# Redesigning a minibinder against a RelE/StbE family toxin from Helicobacter pylori

The target is a RelE/StbE family protein from Helicobacter pylori, the toxin half of a toxin-antitoxin pair; the chain used here may be one domain of it. The binder is a minibinder of 86 residues. Every structure and every outcome below was computed from predicted models, and nothing was measured at the bench.

Target sequence: MLLNGFDDSVLKEVILTLRKKEPLPPPFKDHALKGIWKPYRECHIKPDILLVYLVKDDELILVRLGSHSELF

Starting binder sequence: QNADSPRLILLIGGPPPPGKKSLALSTSPSVVRHAMKTVEKAFKKKAKKSGKKEEIEREMRAVMIIFRAILEILEEEEEEEQQQQQ

Computed backbone of the complex, before any changes:
């Protein structure tokens, strides 16, 4: 469930951190996805809003943003 | 220099094979704005033709949020580069 008027400041910070190839701080609960989503990862922009991404071959691939039920 | 970071790629659509509709984020803000408008128009056209309009519109909003974050990053980088060069 994404809201209109979403404050993207946290999302921007996550993107910049990942571009620098730096680890996300623990509150983001960054972890690898399994199954058909391998090798993609997810992290928590907000407790209920996830970003699905992958860092590969000097690319940061941004895939999906939303609640768990909206993404999976 | 300022190219130490990985290139930013935005995939549009469900679970990706890499290289489908993508946007390289080392391009200028004006290119990204044009891509945002083009993609938004495509989503709206798809939503009109689909029985799943609400689902498509949710996906569109999520994609536009990511586009906006990317655009803001690129605009801030362009402004910083201009200040450092001037």
């Amino acid at each position: 469930m994404l809201l209109n008027g979403f404050d993207d400041s946290v999302l921007k910070e996550v993107i910049l951190t990942l571009r620098k190839k730096e680890p996300l701080p623990p509150p983001f609960k960054d972890h690898a996805l399994k199954g058909i989503w391998k090798p993609y990862r997810e992290c928590h922009i907000k407790p209920d809003i996830l970003l699905v991404y992958l860092v590969k071959d000097d690319e940061l691939i941004l895939v999906r943003l939303g609640s768990h039920s909206e993404l999976f | 220099q300022n190219a130490d970071s990985p290139r930013l790629i935005l995939l549009i659509g469900g679970p990706p094979p890499p290289g489908k509709k993508s946007l390289a984020l080392s391009t200028s803000p004006s290119v990204v704005r044009h891509a945002m408008k083009t993609v938004e128009k495509a989503f709206k056209k798809k939503a009109k033709k689909s029985g799943k309009k609400e689902e498509i519109e949710r996906e569109m909003r999520a994609v536009m949020i990511i586009f906006r974050a990317i655009l803001e990053i690129l605009e801030e980088e362009e402004e910083e580069e201009q200040q450092q060069q001037q």

The site on the target combines a strand, a helix and nearby loops. Target residues Asp58 to Leu62 offer backbone for another strand to pair with. Leu11, Ile15, Leu16, Leu62 and Leu65 make greasy patches, ringed by charge: Lys12, Arg19 and Arg64 are basic, Asp8, Asp58 and Glu59 acidic. In the starting model, the binder's first strand (residues 7 to 11) paired with the target's strand, while its second helix lay across the greasy patches and reached Lys12 and Arg19 with glutamates.

Each mutant carried a few edits on top of the baseline, the best design so far. Its edits were kept only if it was predicted to beat that baseline.

1. The first mutant carried R58K + I65P + I73L, all in the binder's second helix. Verdict: a large predicted loss, so the baseline stayed. Before the edits, Arg58 grazed the target's Glu70, Ile65 sat among Leu2, Phe6 and Leu65, and Ile73 lay against Lys12, Ile15 and Leu16. Afterwards the model no longer placed the binder reliably, so no new contacts can be read. Proline generally disrupts a helix, which makes I65P a plausible culprit, though the edits were not separated.

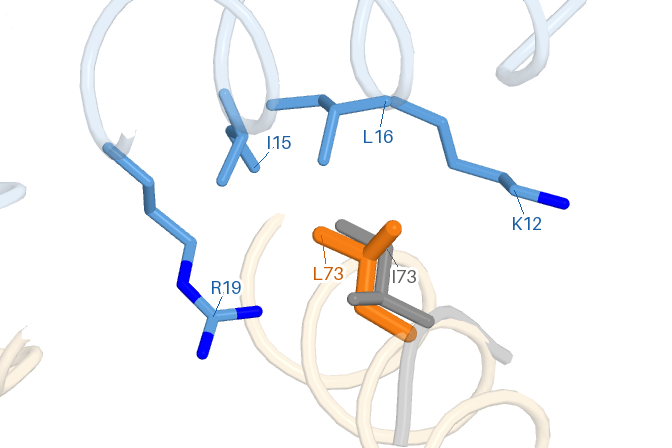
Close-up of I73L, with the old side chain in gray, the new one in orange and target residues Lys12, Ile15, Leu16 and Arg19 in blue. In every panel, a dashed line is a polar contact in that particular model; the text counts only contacts that most of the models share.

2. Next came P18D + A69G + E72D. Predicted affinity diminished versus the baseline, which was kept. Loop residue Pro18 had only brushed the target's Tyr40, and Asp18 found no lasting partner. In the helix, Ala69 had rested on Leu11, whereas Gly69 merely skimmed Lys12. Glu72 had formed a salt bridge with Lys12 despite lying near Asp8; Asp72 stayed near Asp8 but lost the bridge. Aspartate's shorter side chain may explain that lost contact.

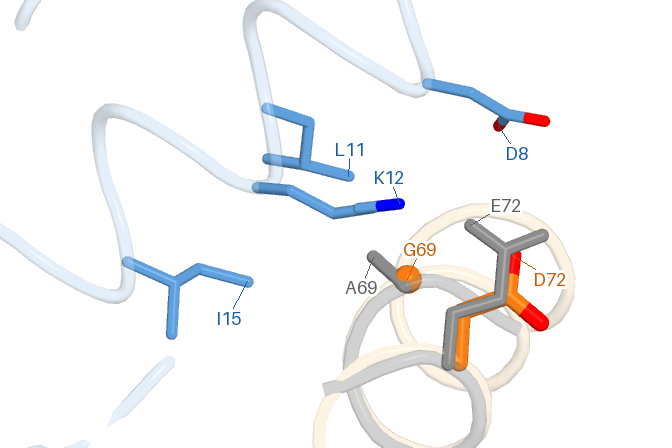
Close-up of E72D and A69G beside target residues Asp8, Leu11, Lys12 and Ile15.

3. With R58Y + A62L + E72Q + E77Q present, the binder's hold on the target was predicted to loosen, and the baseline stood. The larger side chains did find surface: Tyr58 lay against Met1, Leu3 and Glu70, and Leu62 touched the target's Leu3 and Leu65. But Gln72 only skimmed Asp8 and Lys12, and Gln77 replaced a salt bridge to Arg19 with a hydrogen bond. Losing two negative charges beside basic residues may have outweighed the added packing.

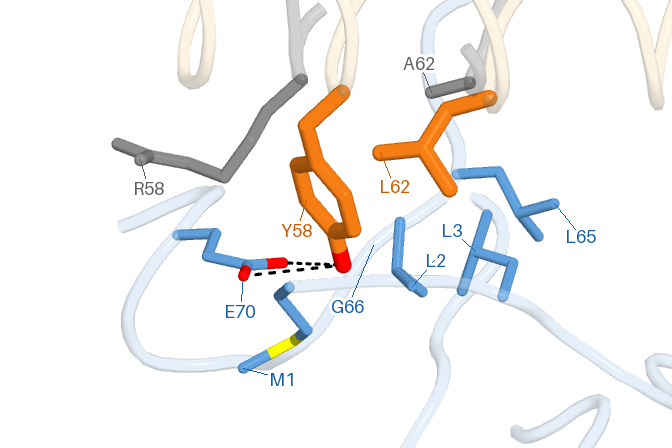
Close-up of R58Y and A62L near target residues Met1, Leu2, Leu3, Leu65, Gly66 and Glu70.

4. The mutant R7F + I66E + E77P left the predicted hold on the target much looser than the baseline's, so none of it was carried forward. Arg7 had paired backbone to backbone with Asp58 and Leu60, Ile66 had sat against Leu62 and Leu65, and Glu77 had bridged to Arg19. No dependable placement survived the edits. A charged glutamate facing two leucines is a likely contributor, but the other two edits cannot be cleared.

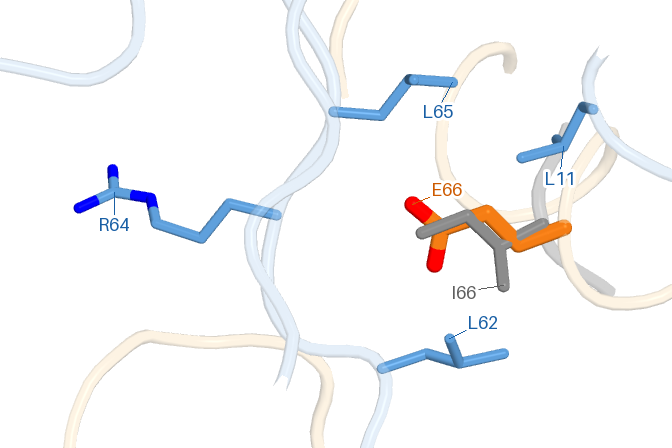
Close-up of I66E, laid onto the earlier design's pose, with target residues Leu11, Leu62, Arg64 and Leu65.

5. L11Y + R61T + I66N was predicted to weaken binding greatly, and the baseline was unchanged. Leu11, on the first strand, had lain against Ile61 and Val63 while its backbone paired with Leu62. Arg61 had just reached Leu2. Ile66 had covered Leu62 and Leu65. The modelled complex lost its definition, hiding whatever the new residues did. Polar asparagine suits the leucines around position 66 poorly, which may be part of the reason.

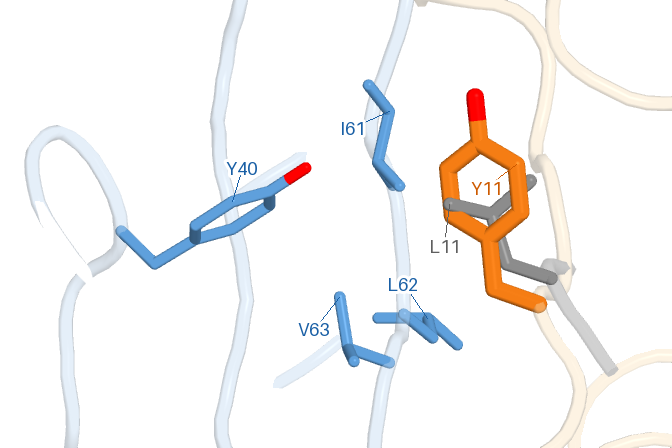
Close-up of L11Y near target residues Tyr40, Ile61, Leu62 and Val63.

6. Then R58Y + A69N + E72Q + E77N was scored. Verdict: another large loss by prediction, with the baseline retained. R58Y and E72Q had also appeared in the third mutant, whose loss was smaller and whose pose held. Here the pose did not, leaving A69N and E77N as the new suspects. Ala69 had rested against the target's Leu11, where asparagine is bulkier and polar. Still, nothing isolates either edit.

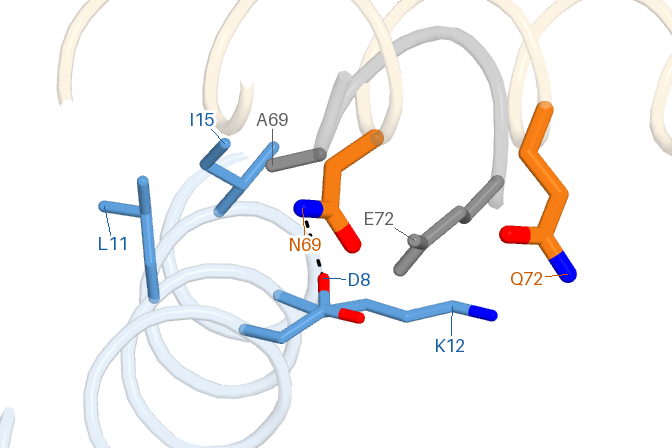
Close-up of A69N and E72Q near target residues Asp8, Leu11, Lys12 and Ile15.

7. For P6L + I9V + E59H, predicted affinity improved over the baseline, and this mutant became the new one. Pro6 had touched Arg19, Lys21 and Glu59. Leu6 kept those contacts, spread onto Val55, Asp58 and Leu60, and paired its backbone with that of Arg19. Val9 preserved everything Ile9 had done beside Glu59 and Ile61, while His59, where Glu59 of the binder had no steady contact, settled against Arg64. The wider reach of Leu6 is the clearest change, though the three edits came together.

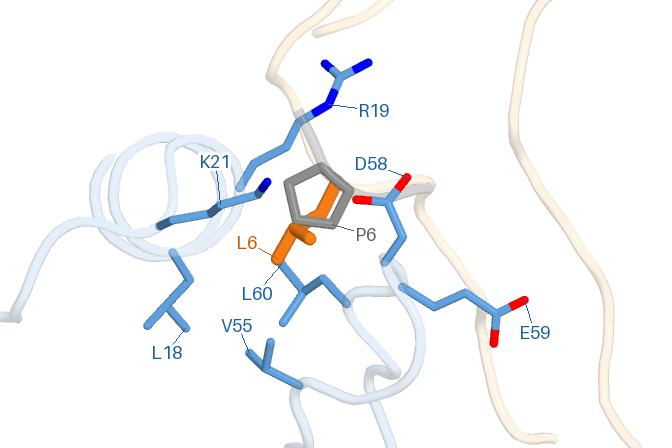
Close-up of P6L near target residues Leu18, Arg19, Lys21, Val55, Asp58, Glu59 and Leu60.

8. With L8E + L11V + A62D in place, the binder's hold was expected to loosen, and the baseline remained. Leu8 had lain against Arg19 and Leu60; Glu8 only brushed Arg19. Val11 lost both the backbone pairing with Leu62 and the contact with Val63. Asp62 still touched the target's Leu65. Glutamate might seem suited to Arg19, but no salt bridge appeared, and its charge is a poor match for Leu60.

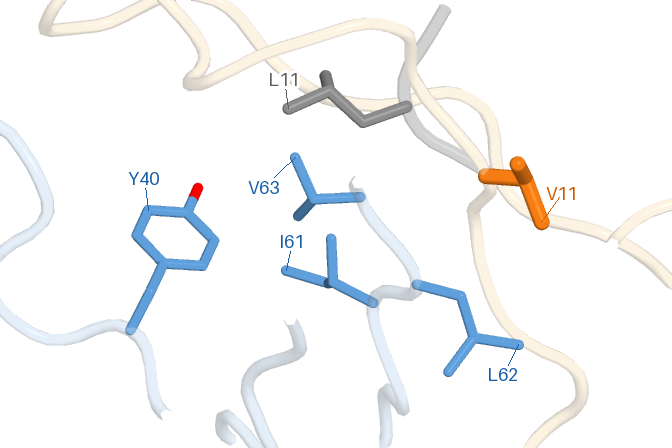
Close-up of L11V near target residues Tyr40, Ile61, Leu62 and Val63.

9. L6K + E72M + E77K left the predicted hold far looser than the baseline's, which was kept. Lys6 still made a backbone hydrogen bond to Arg19, and its side chain found the backbone of Asp57, but it gave up packing against Arg19 and Leu60 and sat near the like charge of Lys21. Met72 touched Asp8 and Lys12 without a salt bridge, and Lys77 lost Arg19 altogether. Added positive charge in a basic neighborhood probably hurt.

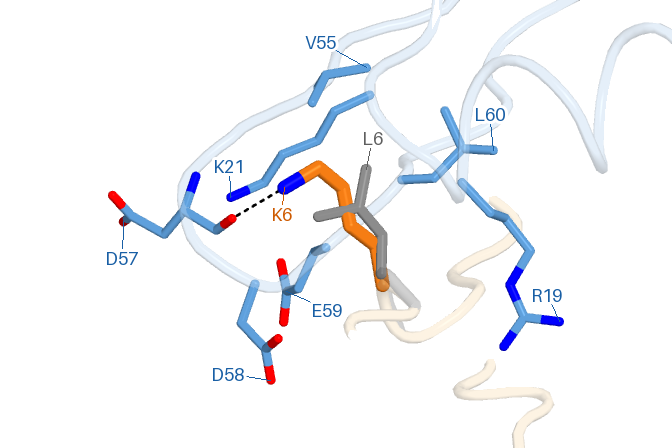
Close-up of L6K near target residues Arg19, Lys21, Val55, Asp57, Asp58, Glu59 and Leu60.

10. L11V + I66M + E72S was predicted to have no real effect on binding, so the baseline was not replaced. Val11 kept both the backbone pairing with Leu62 and the contact with Val63, unlike in the eighth mutant. Met66 exchanged Leu62 for Arg64 while holding on to Leu65. Ser72 swapped the salt bridge with Lys12 for a hydrogen bond. Valine and methionine are still greasy, which may be why these swaps were tolerated.

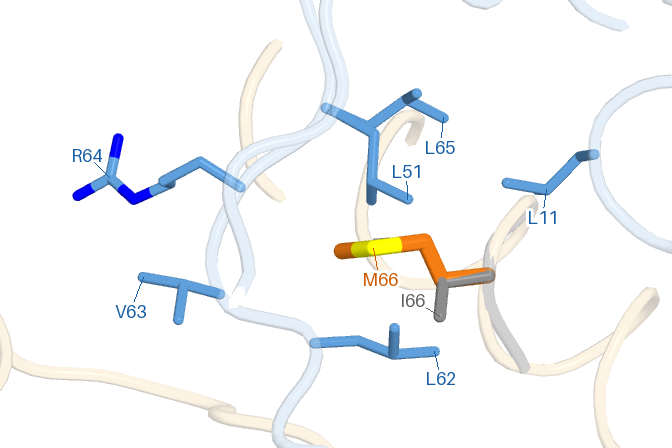
Close-up of I66M near target residues Leu11, Leu51, Leu62, Val63, Arg64 and Leu65.

11. The next mutant was S5R + H59Q + R68S. Verdict: a predicted loss, leaving the baseline in place. Arg5 lay along Arg19 despite their like charges. Gln59 lost the contact His59 had made with Arg64. Arg68 had bridged to Asp8 and hydrogen-bonded to the backbone of Leu3 and Phe6; Ser68 only grazed Asp8. Serine is short and uncharged, so the loss of those contacts makes sense, but H59Q may share the blame.

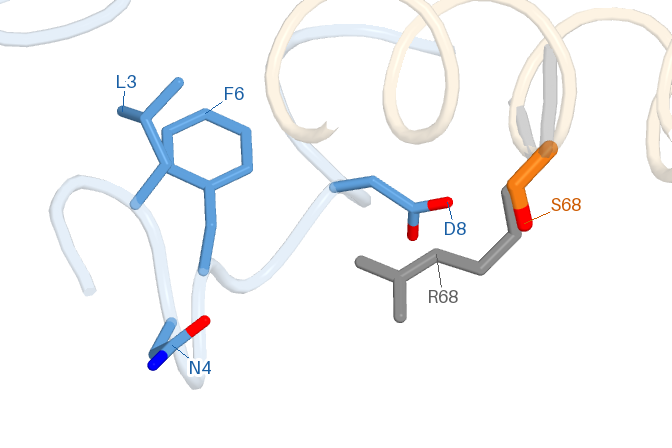
Close-up of R68S near target residues Leu3, Asn4, Phe6 and Asp8.

12. For L8G + R58L + I65E, predicted affinity fell sharply below that of the baseline, which stayed. Leu8 had covered Arg19 and Leu60, and Ile65 had nestled among Leu3, Phe6 and Leu65. The model could not settle on a placement for the mutant. Glutamate at position 65 would bring charge to a greasy pocket, a reasonable but unproven cause, since glycine at position 8 also removed a packing side chain.

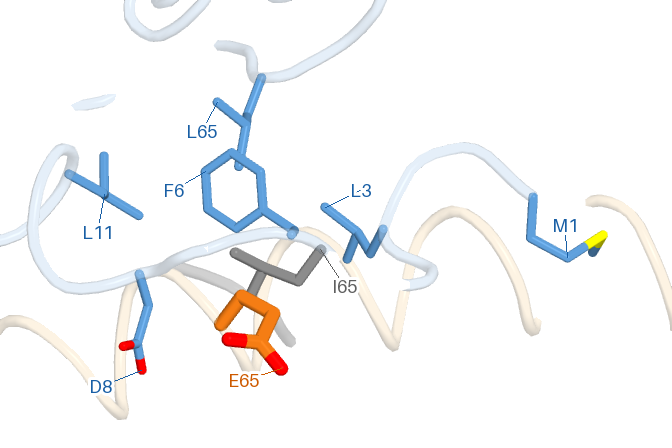
Close-up of I65E near target residues Met1, Leu3, Phe6, Asp8, Leu11 and Leu65.

13. With R7K + L8T + I65G present, the binder was expected to lose much of its hold, and the baseline stood. Arg7 had formed a salt bridge with Glu59 alongside its backbone pairing, Leu8 had covered Leu60, and Ile65 had filled its pocket. Again the prediction gave no trustworthy pose. Lysine keeps the positive charge of arginine, so the missing side chain at Gly65 is perhaps the easier suspect.

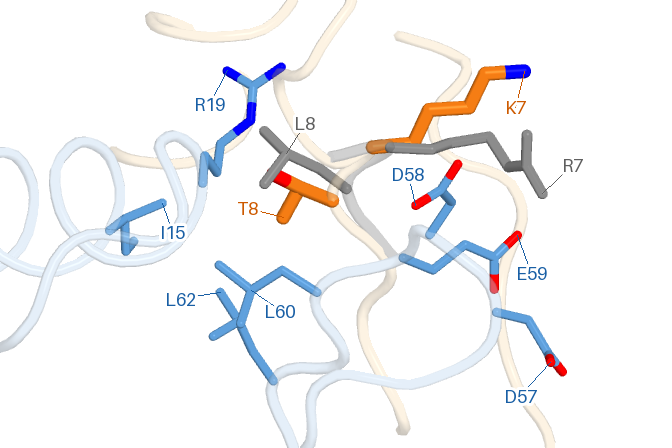
Close-up of R7K and L8T near target residues Ile15, Arg19, Asp57, Asp58, Glu59, Leu60 and Leu62.

14. V9I + L10Y + E72V + E77A left the modelled hold looser than the baseline's, and the edits were dropped. Ile9 kept Ile61 and the pairing with Leu62 but lost Glu59 and the pairing with Leu60. Tyr10 moved from Leu62 to Arg64. Val72 scarcely met Lys12, and Ala77 met nothing. Isoleucine had made both pairings in the starting design, so it is not clearly at fault; the two missing salt bridges offer a simpler explanation.

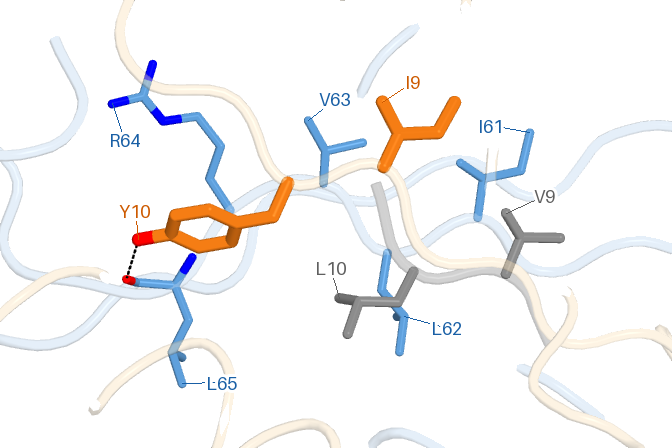
Close-up of V9I and L10Y, with the old binder laid onto the new pose, near target residues Ile61, Leu62, Val63, Arg64 and Leu65.

15. D4N + A24R + I73A was predicted to improve binding, and it became the baseline. Asn4 gained a backbone hydrogen bond to Lys21. Arg24, on the second strand, formed a salt bridge with Glu59, where Ala24 had done nothing steady. Ala73 kept Leu16 but gave up Lys12 and Ile15, and Glu72 lost its bridge to Lys12. The new pairing of opposite charges at Arg24 probably helped offset these losses, although it was not tested alone.

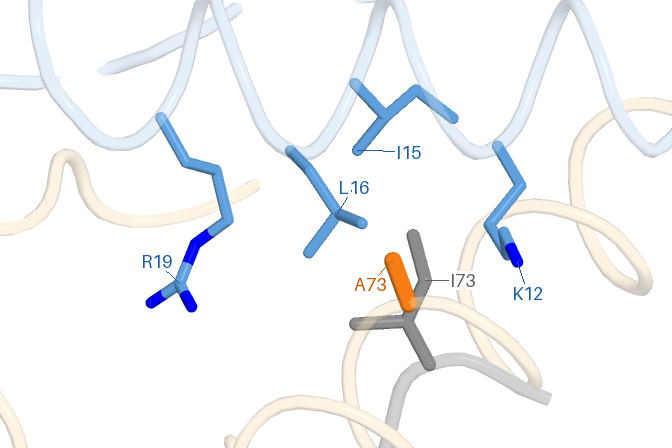
Close-up of I73A near target residues Lys12, Ile15, Leu16 and Arg19.

16. Then L6Q + I65A + E72I + E77A was scored. Verdict: a large loss, as predicted, with the baseline retained. Leu6 had its broad contact around Arg19, Val55 and Leu60; Ile65 filled its pocket; Glu77 bridged to Arg19 and touched Leu16. None of this could be traced in the mutant, whose pose was unreliable. Alanine is probably too small to replace isoleucine at position 65, but four edits at once leave the cause open.

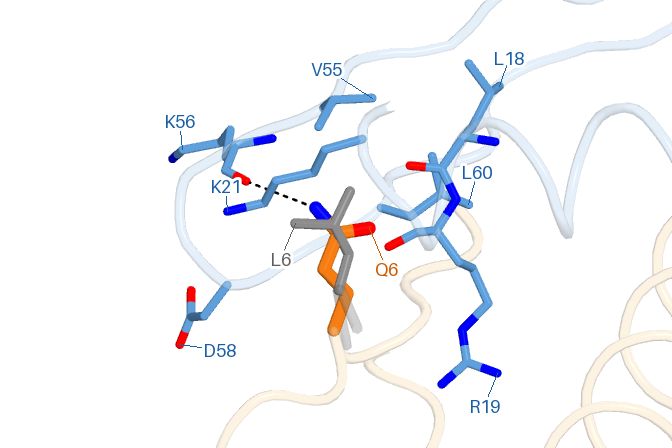
Close-up of L6Q near target residues Leu18, Arg19, Lys21, Val55, Lys56, Asp58 and Leu60.

17. For S5R + A62G + R68S + E76Q, predicted affinity improved over the baseline, and the edits were kept. Arg5 again lay along Arg19, and Gly62 grazed Leu65 much as Ala62 had. Ser68 traded a salt bridge with Asp8 for a hydrogen bond. Gln76 held Lys12 by a hydrogen bond, still touched Leu16, and no longer set a negative charge near Glu13, which may have eased repulsion. S5R and R68S had been on the losing side earlier, alongside H59Q; here His59 remained, and the baseline was different too.

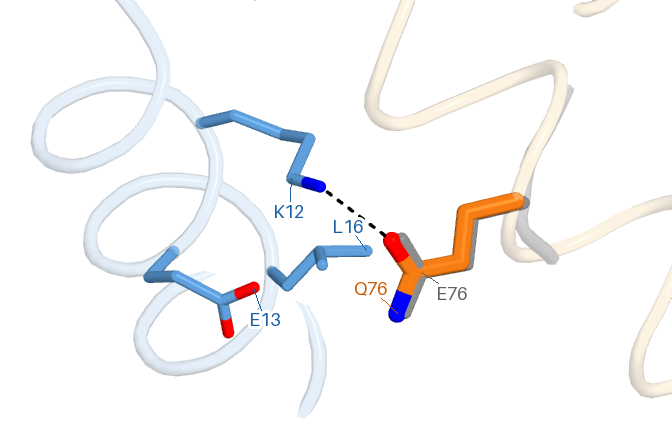
Close-up of E76Q near target residues Lys12, Glu13 and Leu16.

That last mutant was the best design overall, and it was predicted to bind far better than the starting one. It combines D4N, S5R, P6L, I9V, A24R, E59H, A62G, R68S, I73A and E76Q.

Final binder sequence: QNANRLRLVLLIGGPPPPGKKSLRLSTSPSVVRHAMKTVEKAFKKKAKKSGKKEEIERHMRGVMIIFSAILEALEQEEEEEQQQQQ

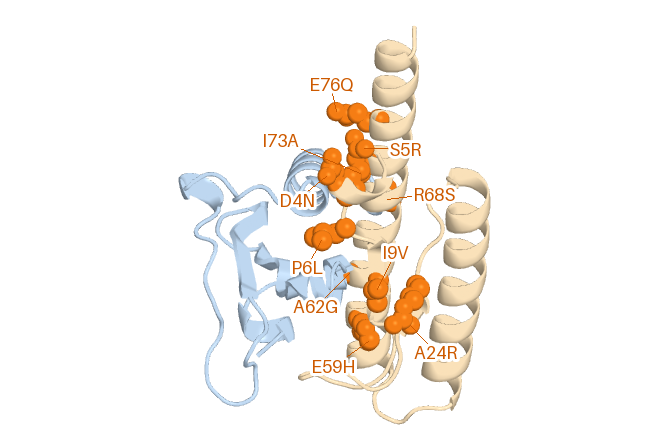
The whole final complex, with the target in pale blue, the binder in pale orange and the side chains that differ from the start as orange spheres.

What does this target want from a binder? The predictions favor a first strand that pairs with target residues Asp58 to Leu62 and carries greasy side chains. Leucine looks best at position 6, where lysine and glutamine both appeared in badly losing mutants. Leucine also suits position 8, against Arg19 and Leu60; glutamate, glycine and threonine all came with losses. Position 9 accepts valine, and position 11 takes leucine or, in one neutral mutant, valine. Arginine at position 7 can bridge to Asp58 and Glu59.

On the second helix, Ile65 is the steadiest lesson: proline, glutamate, glycine and alanine there each accompanied a large predicted loss, though never alone. Position 66 wants a greasy residue, isoleucine or methionine, rather than glutamate or asparagine. Small alanines fit at positions 69 and 73.

Around this core, charge should answer charge. Arg24 faces Glu59, and Glu77 faces Arg19; every replacement tried at position 77 came in a losing mutant. Position 72 is more forgiving, since serine was tolerated there, and Gln76 serves Lys12 without crowding Glu13. What the predictions advise against is charge or polarity in the greasy pockets, proline within the helix, and extra lysines near Arg19 and Lys21. Because edits were always tested in groups, these are leanings to test, not settled rules.